# A nanobody interface with nuclear transport factor 2A

The target was nuclear transport factor 2A from land plants (Embryophyta): MDPDAVAKAFVEHYYSTFDANRPGLVSLYQEGSMLTFEGQKIQGSQNIVAKLTGLPFQQCKHNITTVDCQPSGPAGGMLVFVSGNLQLAGEQHALKFSQMFHLISNQGNYYVFNDIFRLNYA

The starting nanobody, numbered sequentially rather than by an antibody scheme, was: QLQLVESGGGLVQAGGSMRLSCAASGSSPNGPRGWHRQAPGKQRELVAAISSKSTSYDDSVKGRFTISRDNTKNTVYLQMNSLKVEDTAVYYCSRLFTSSGREGAYWGQGTQVTVSS

This is the structural model for those sequences.
């Protein structure tokens, strides 16, 4: 299976779920998963989704410009690096962002173990 | 709770064709789906995946297998053509992206495909 195809499918699913139904992201994380959001570390699927649903992004659209993917060792894991623009409702200018996911394979299914999100201010 | 039920397996001669079905009940899964297989003594492997915009295949089945989806029936299909003895396995469908093997949300029971020479 082409890892770039898996990464692309994941990115499409993640951001479409984020933009349409943020609570639905809980199925992608586990108790051991960690999100670092603009430097704040949050652990556990419920805490991560509570953080994301609490953001002042009520209506938003992620527009993805790049997706990079690498195997993360011999166990079938995957690093996914995303860059793009985040358009918030009512804002004239989109925000540039980068995000890294570490996907872990569990018998050929994937979930997010690590997640790092940064707005790009330069 | 999502439940996945595979069907359509059986015995087929090499060179033959077979179509597998994966019916979903409970929550409607809008995300990417996959077909996996596990041959005797082997690890389970993803052989086909479908998202809203694309399909992808393992090199061992590319050109012979086709994954498709009917969202009105909550069903995913695997059309297998030009079958080989090495395609013999139990076939499972799944949600491609999920954090746990929760009962009913992760795997069905599978459907056996046996390809005889």

All structures and binding effects described here were computed predictions, not measurements.

## CDR1 and CDR2 beside the N-terminal helix

The first candidate carried Gly31→His in CDR1, where the glycine had grazed target His13. Predicted binding deteriorated sharply, and the starting design remained the running best. The mutant could not be placed reliably on the target, so its contacts were unknown. The loop may have needed glycine's small size or backbone freedom.

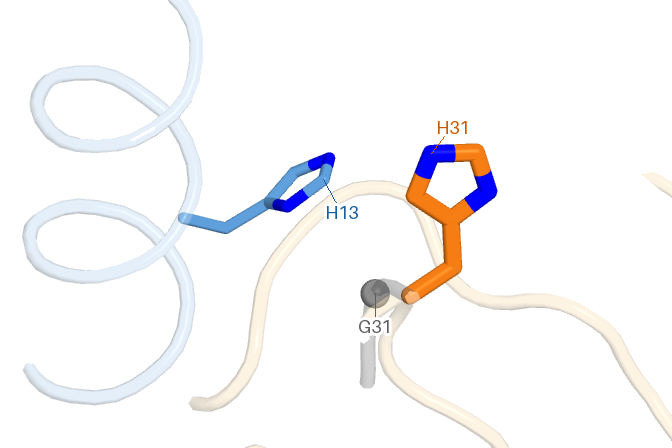
Gly31→His near target His13, overlaid on the earlier pose, with the old residue in gray, the new side chain in orange and the target in blue. Here and below, any dashes link polar atoms that lie close in one sampled model; the text counts only contacts that most of the models share.

Ser56→Ile replaced a CDR2 serine that lightly touched target Met1 and Ala5. With this mutation, recognition of the target was predicted to fall steeply, and it was not kept. No dependable binding arrangement emerged. Isoleucine branches at its β-carbon, and bulk so near the backbone may have been hard to accommodate.

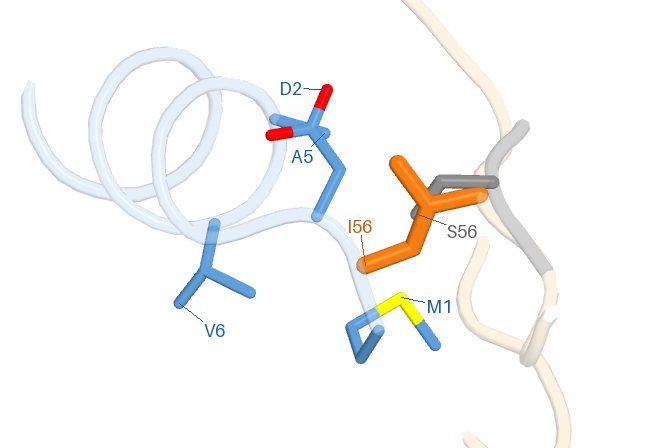
Ser56→Ile overlaid on the earlier pose, with target Met1, Asp2, Ala5 and Val6.

## CDR3 between helix and strand

Phe97→Tyr added a hydroxyl to a CDR3 ring that nestled against Val6, Ala9, Phe10 and His13 of the target helix and Tyr110 of a target strand. The candidate was predicted to grip far more loosely than the running best and was set aside. Its placement was uncertain, but a plausible cause was the cost of burying a polar group in a snug, largely nonpolar pocket.

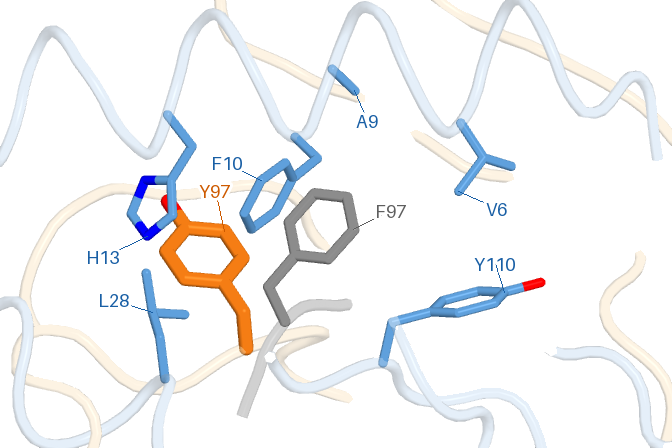
Phe97→Tyr overlaid on the earlier pose, among target Val6, Ala9, Phe10, His13, Leu28 and Tyr110.

Phe97→Ala cut the same ring back to a methyl group. The computed effect on binding was strongly negative, so phenylalanine stayed. Again no convincing complex formed in the model. Alanine probably left the pocket empty, which, together with the tyrosine result, suggested a need for both size and nonpolar character.

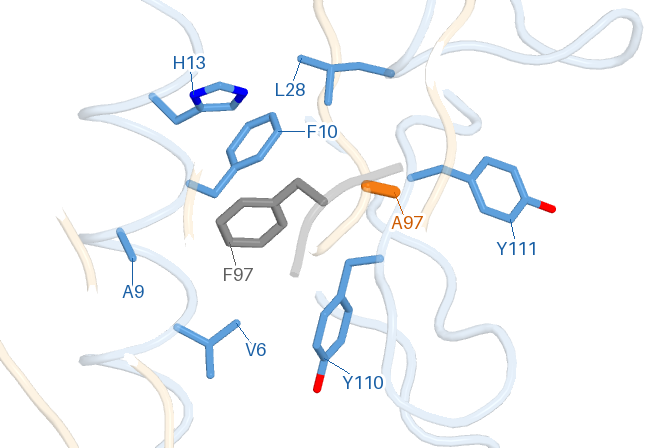
Phe97→Ala overlaid on the earlier pose, with target residues including Val6, Phe10, His13 and Tyr110.

## CDR2 and the periphery of CDR3

Ser52→Ala/Tyr106→Leu altered a CDR2 serine that brushed target Glu12 and a CDR3 tyrosine with no consistent target contact. Predicted binding was stronger, and this candidate became the running best. Ala52 still only brushed Glu12 and Leu106 found no regular partner, but binder Ser51 gained a hydrogen bond to Glu12. The loops may have settled differently, although neither mutation could be credited alone.

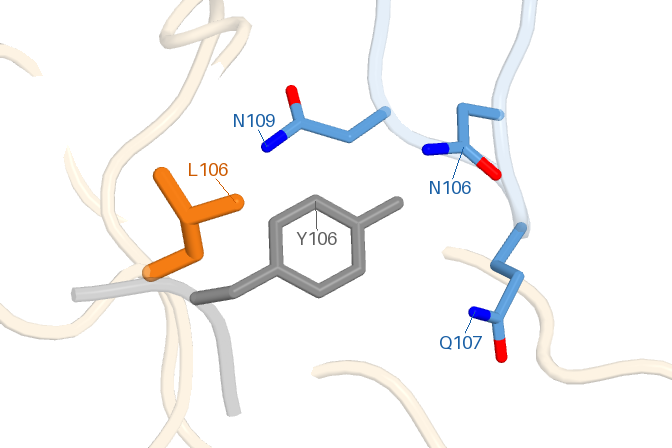
Tyr106→Leu, with target Asn106, Gln107 and Asn109.

Ser56→Met changed the serine lying at the fringe of target Met1 and Ala5. Modelled target engagement improved relative to the running best, and the mutation was carried forward. Met56 packed against target Met1, Ala5 and Val6, while the hydrogen bonds from binder Ser51 to target Glu12 and from binder Asp58 to the target Met1 backbone disappeared. The nonpolar packing apparently outweighed these losses. Unlike isoleucine, methionine is unbranched and flexible, which may have let it reach the patch without crowding.

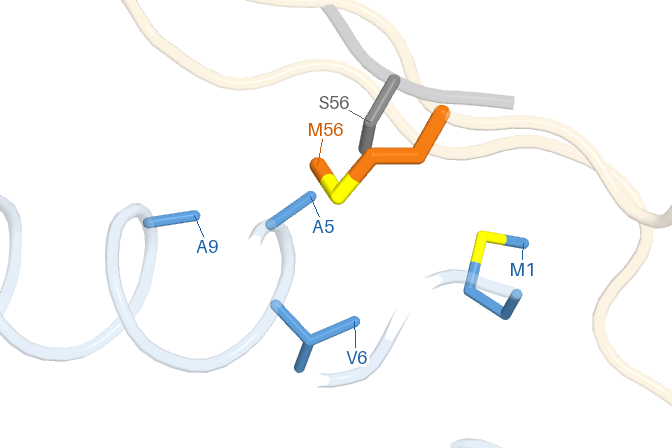
Ser56→Met, with target Met1, Ala5, Val6 and Ala9.

Ala105→Gly removed a methyl group from a CDR3 residue that made no lasting contact with the target. Predicted binding improved, and Gly105 joined the running best. The glycine made no lasting contact either, so the contacts did not explain the gain. Extra backbone freedom in CDR3 was one possibility.

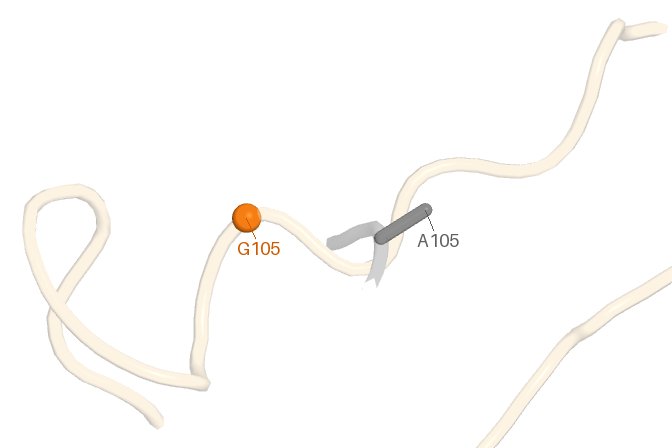
Ala105→Gly, with the earlier binder overlaid on the new pose and no target residue near enough to draw.

Arg102→Lys exchanged one positive side chain for another in CDR3, where the arginine had skimmed target Glu31. Recognition was predicted to continue essentially unaltered, and the running best kept its arginine. Lys102 had no persistent partner, suggesting that the marginal contact with Glu31 had contributed little.

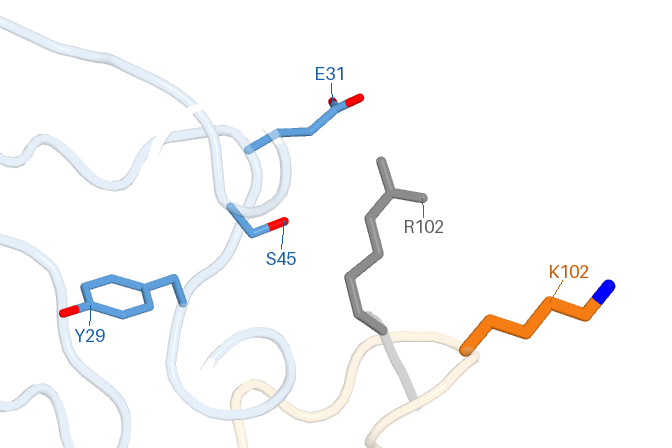
Arg102→Lys, with target Tyr29, Glu31 and Ser45.

Met56→Ser put serine back in place of the methionine that rested on target Met1, Ala5 and Val6. This candidate was expected to hold the target more loosely than the running best, so Met56 was retained. Ser56 made only glancing contact with Met1 and Ala5, and binder Ser51 regained its hydrogen bond to target Glu12. Once more, the nonpolar packing seemed worth more than that bond.

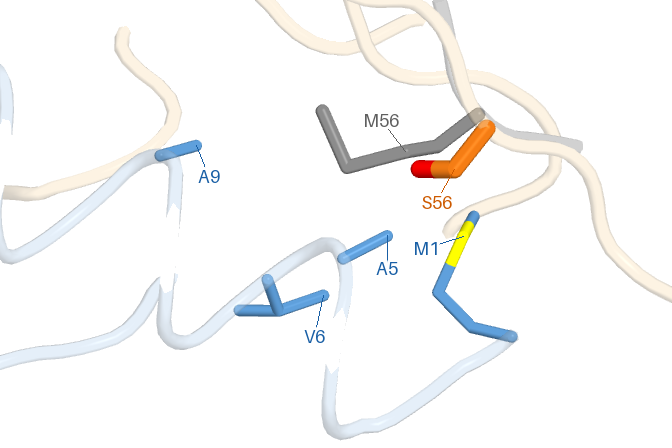
Met56→Ser, with target Met1, Ala5, Val6 and Ala9.

## The target strand and the flanking binder loops

Ser94→Thr added a methyl group at the base of CDR3, where the serine formed a hydrogen bond with target Asn109. The predicted effect on binding was negative, and the mutation was dropped. Thr94 scarcely met Asn109, and binder Leu46 lost its packing against target Gly108. Threonine kept a hydroxyl, but its branch may have turned that group away from its partner.

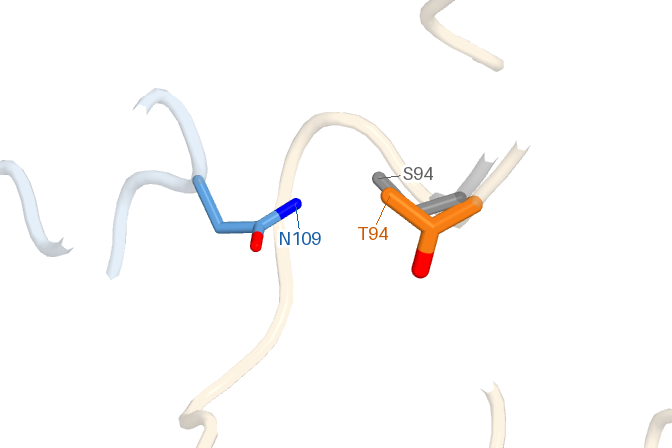
Ser94→Thr beside target Asn109.

Lys53→Gly/Thr98→Ser shortened two side chains. Lys53 in CDR2 had lain against target Glu12 and formed a salt bridge with it, while Thr98 in CDR3 had packed against target Asn109 and shared a backbone hydrogen bond with target Tyr110. Computed binding was about the same, and the running best stood. Gly53 hardly reached Glu12, Ser98 kept only the backbone bond, and binder His36 lost its hydrogen bond to the target Gly108 backbone. Both original side chains therefore seemed dispensable, although opposing effects of the two mutations could have cancelled.

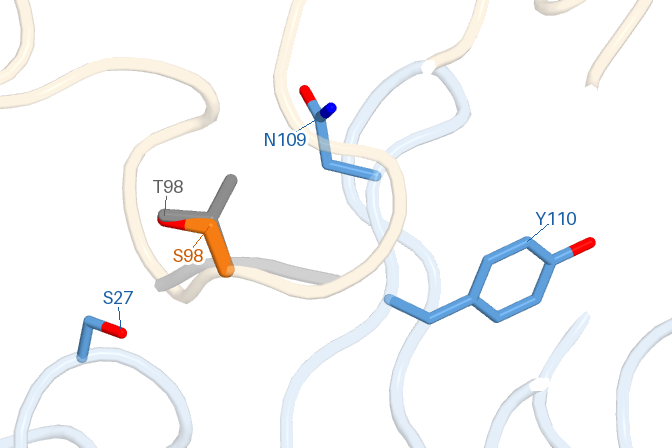
Thr98→Ser, with target Ser27, Asn109 and Tyr110.

Met56→Trp/Ser100→Gly replaced the methionine covering target Met1, Ala5 and Val6, along with a CDR3 serine that had no stable target contact. Predicted engagement was greatly reduced relative to the running best, and neither mutation was kept. Trp56 packed against Met1 alone. Binder Ala49 and Leu96 also gained contact with Met1, but binder His36 lost its hydrogen bond and packing with target Gly108, and binder Arg44 parted from target Gln107. The bulky indole may have disturbed the fit, though its effect could not be separated from that of Gly100.

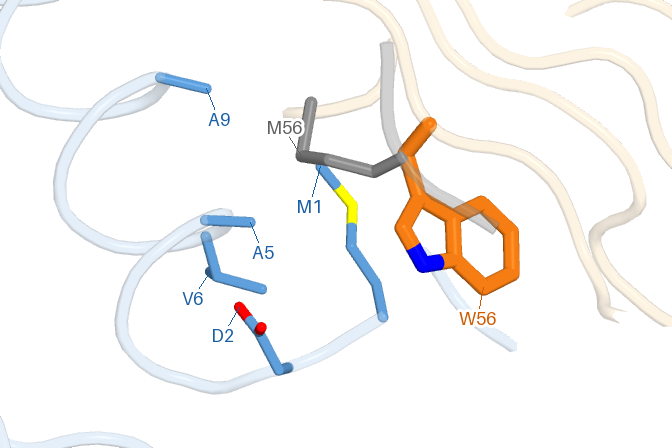
Met56→Trp, with target Met1, Asp2, Ala5, Val6 and Ala9.

Leu96→Asn introduced an amide in place of a CDR3 leucine that leaned on target Tyr110 and was hydrogen-bonded to it backbone to backbone. Modelled binding deteriorated severely, and the leucine stayed. The mutant had no well-defined position on the target. Asparagine could in principle have made the same backbone bond, so the likelier cause was the loss of nonpolar packing against the tyrosine.

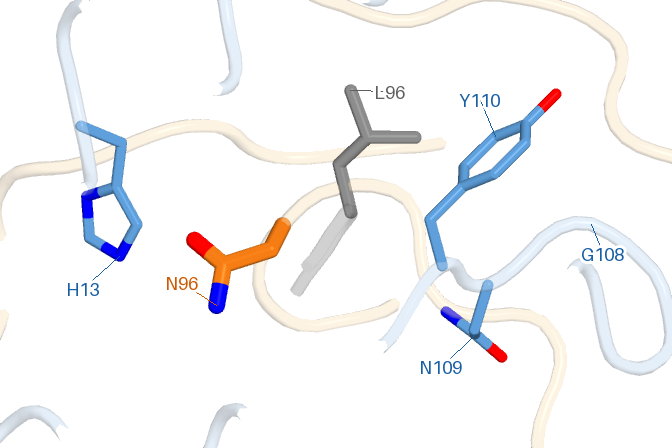
Leu96→Asn overlaid on the earlier pose, with target His13, Gly108, Asn109 and Tyr110.

Phe97→Ala/Thr98→Ser trimmed both the ring lodged between the target helix and Tyr110 and the threonine lying along target Asn109 and Tyr110. Recognition was predicted to worsen greatly, leaving the running best unchanged. No trustworthy complex was obtained. Loss of the ring was the probable cause, since Phe97→Ala alone had been very damaging in the starting design, whereas Thr98→Ser had been tolerated alongside Lys53→Gly.

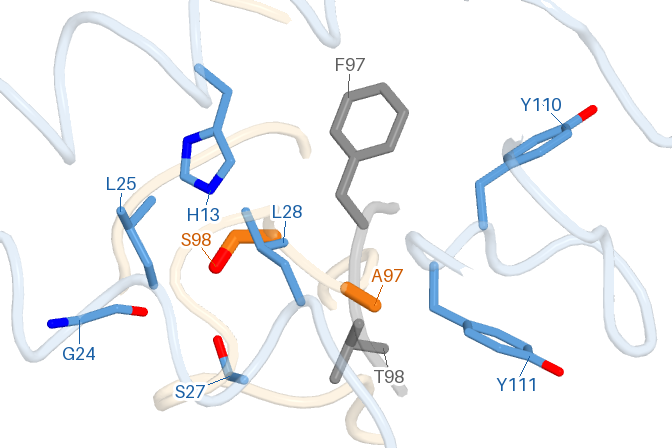
Phe97→Ala/Thr98→Ser overlaid on the earlier pose, with target residues including His13, Ser27, Leu28, Tyr110 and Tyr111.

Arg102→Glu reversed the charge of the CDR3 residue that just reached target Glu31. The candidate was predicted to grip about as tightly as the running best and was not adopted. Glu102 made no sustained target contact. Because arginine, lysine and glutamate all fared alike, this side chain probably faced mostly solvent.

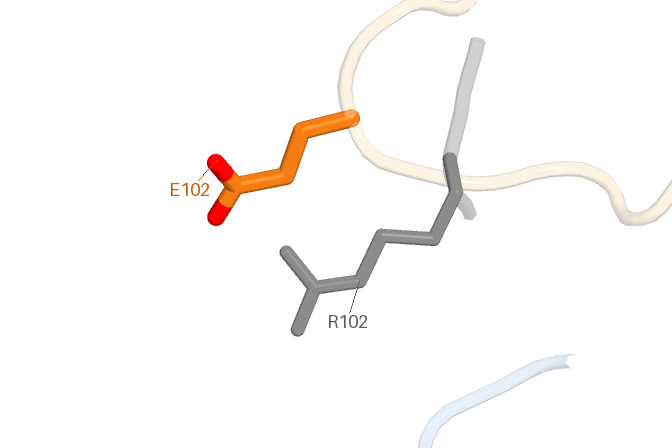
Arg102→Glu, with the earlier binder overlaid on the new pose and no target residue near enough to draw.

Ser51→Asp placed a negative charge in CDR2, where the serine had been in slight contact with target Ala9 and Glu12. The predicted effect on binding was strongly negative, and the serine was retained. The binder shifted on the target, leaving Asp51 against the like-charged target Glu91. Binder His36 lost its hydrogen bond to target Gly108, and binder Lys53 and Met56 lost their packing against target Glu12 and Val6, respectively. Repulsion from Glu12 may have disfavored the original arrangement, while the new one brought another acidic neighbor.

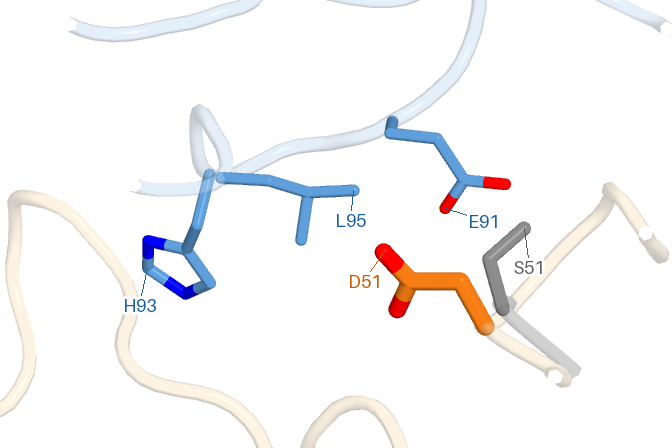
Ser51→Asp, with the earlier binder overlaid on the new pose beside target Glu91, His93 and Leu95.

## The interface as a whole

The best design overall carried Ser52→Ala/Ser56→Met/Ala105→Gly/Tyr106→Leu. Its predicted binding was far better than that of the starting nanobody, and its interface was modelled with confidence.

Its sequence was: QLQLVESGGGLVQAGGSMRLSCAASGSSPNGPRGWHRQAPGKQRELVAAISAKSTMYDDSVKGRFTISRDNTKNTVYLQMNSLKVEDTAVYYCSRLFTSSGREGGLWGQGTQVTVSS

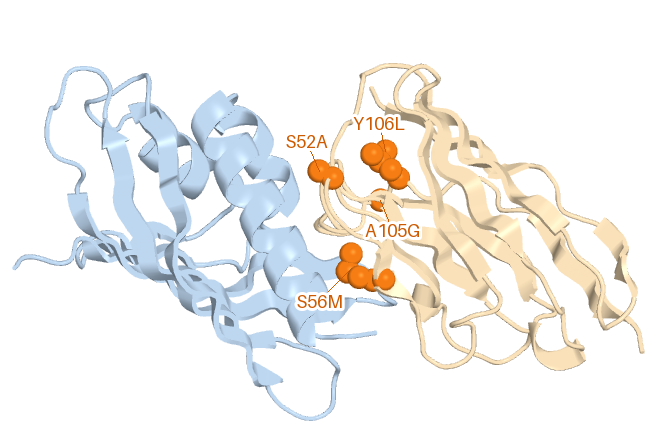
The whole final complex, with the target in pale blue, the binder in pale orange and the side chains that differ from the start as orange spheres.

The predictions favored a binder anchored by CDR3 along the target strand from Asn109 to Tyr111. At its center, Phe97 supplied a large nonpolar ring between the target helix and Tyr110, Leu96 added nonpolar packing against Tyr110, and Ser94 offered a small, unbranched hydrogen-bonding partner to Asn109. The backbones of binder Arg95, Leu96 and Thr98 bonded to the same strand, and Ser99 bonded to the backbone of target Ser27 and Tyr29.

Around this core, the predictions favored a flexible, unbranched nonpolar side chain at binder position 56, with methionine covering target Met1, Ala5 and Val6. They also favored Gly105 and the Ala52/Leu106 pair, presumably through indirect effects. Binder Pro32 and the framework residues His36, Arg44, Leu46 and Trp107 added contacts but were never varied. Position 102 accepted either charge, and positions 53 and 98 accepted smaller residues when changed together.

The changes to avoid, on these predictions, were added polarity at binder positions 96 and 97, loss of the ring at 97, β-branching at 56 or 94, histidine in place of Gly31, and a negative charge at 51 near the target's glutamates. Tryptophan at 56 was also suspect, although it was examined only together with a second mutation.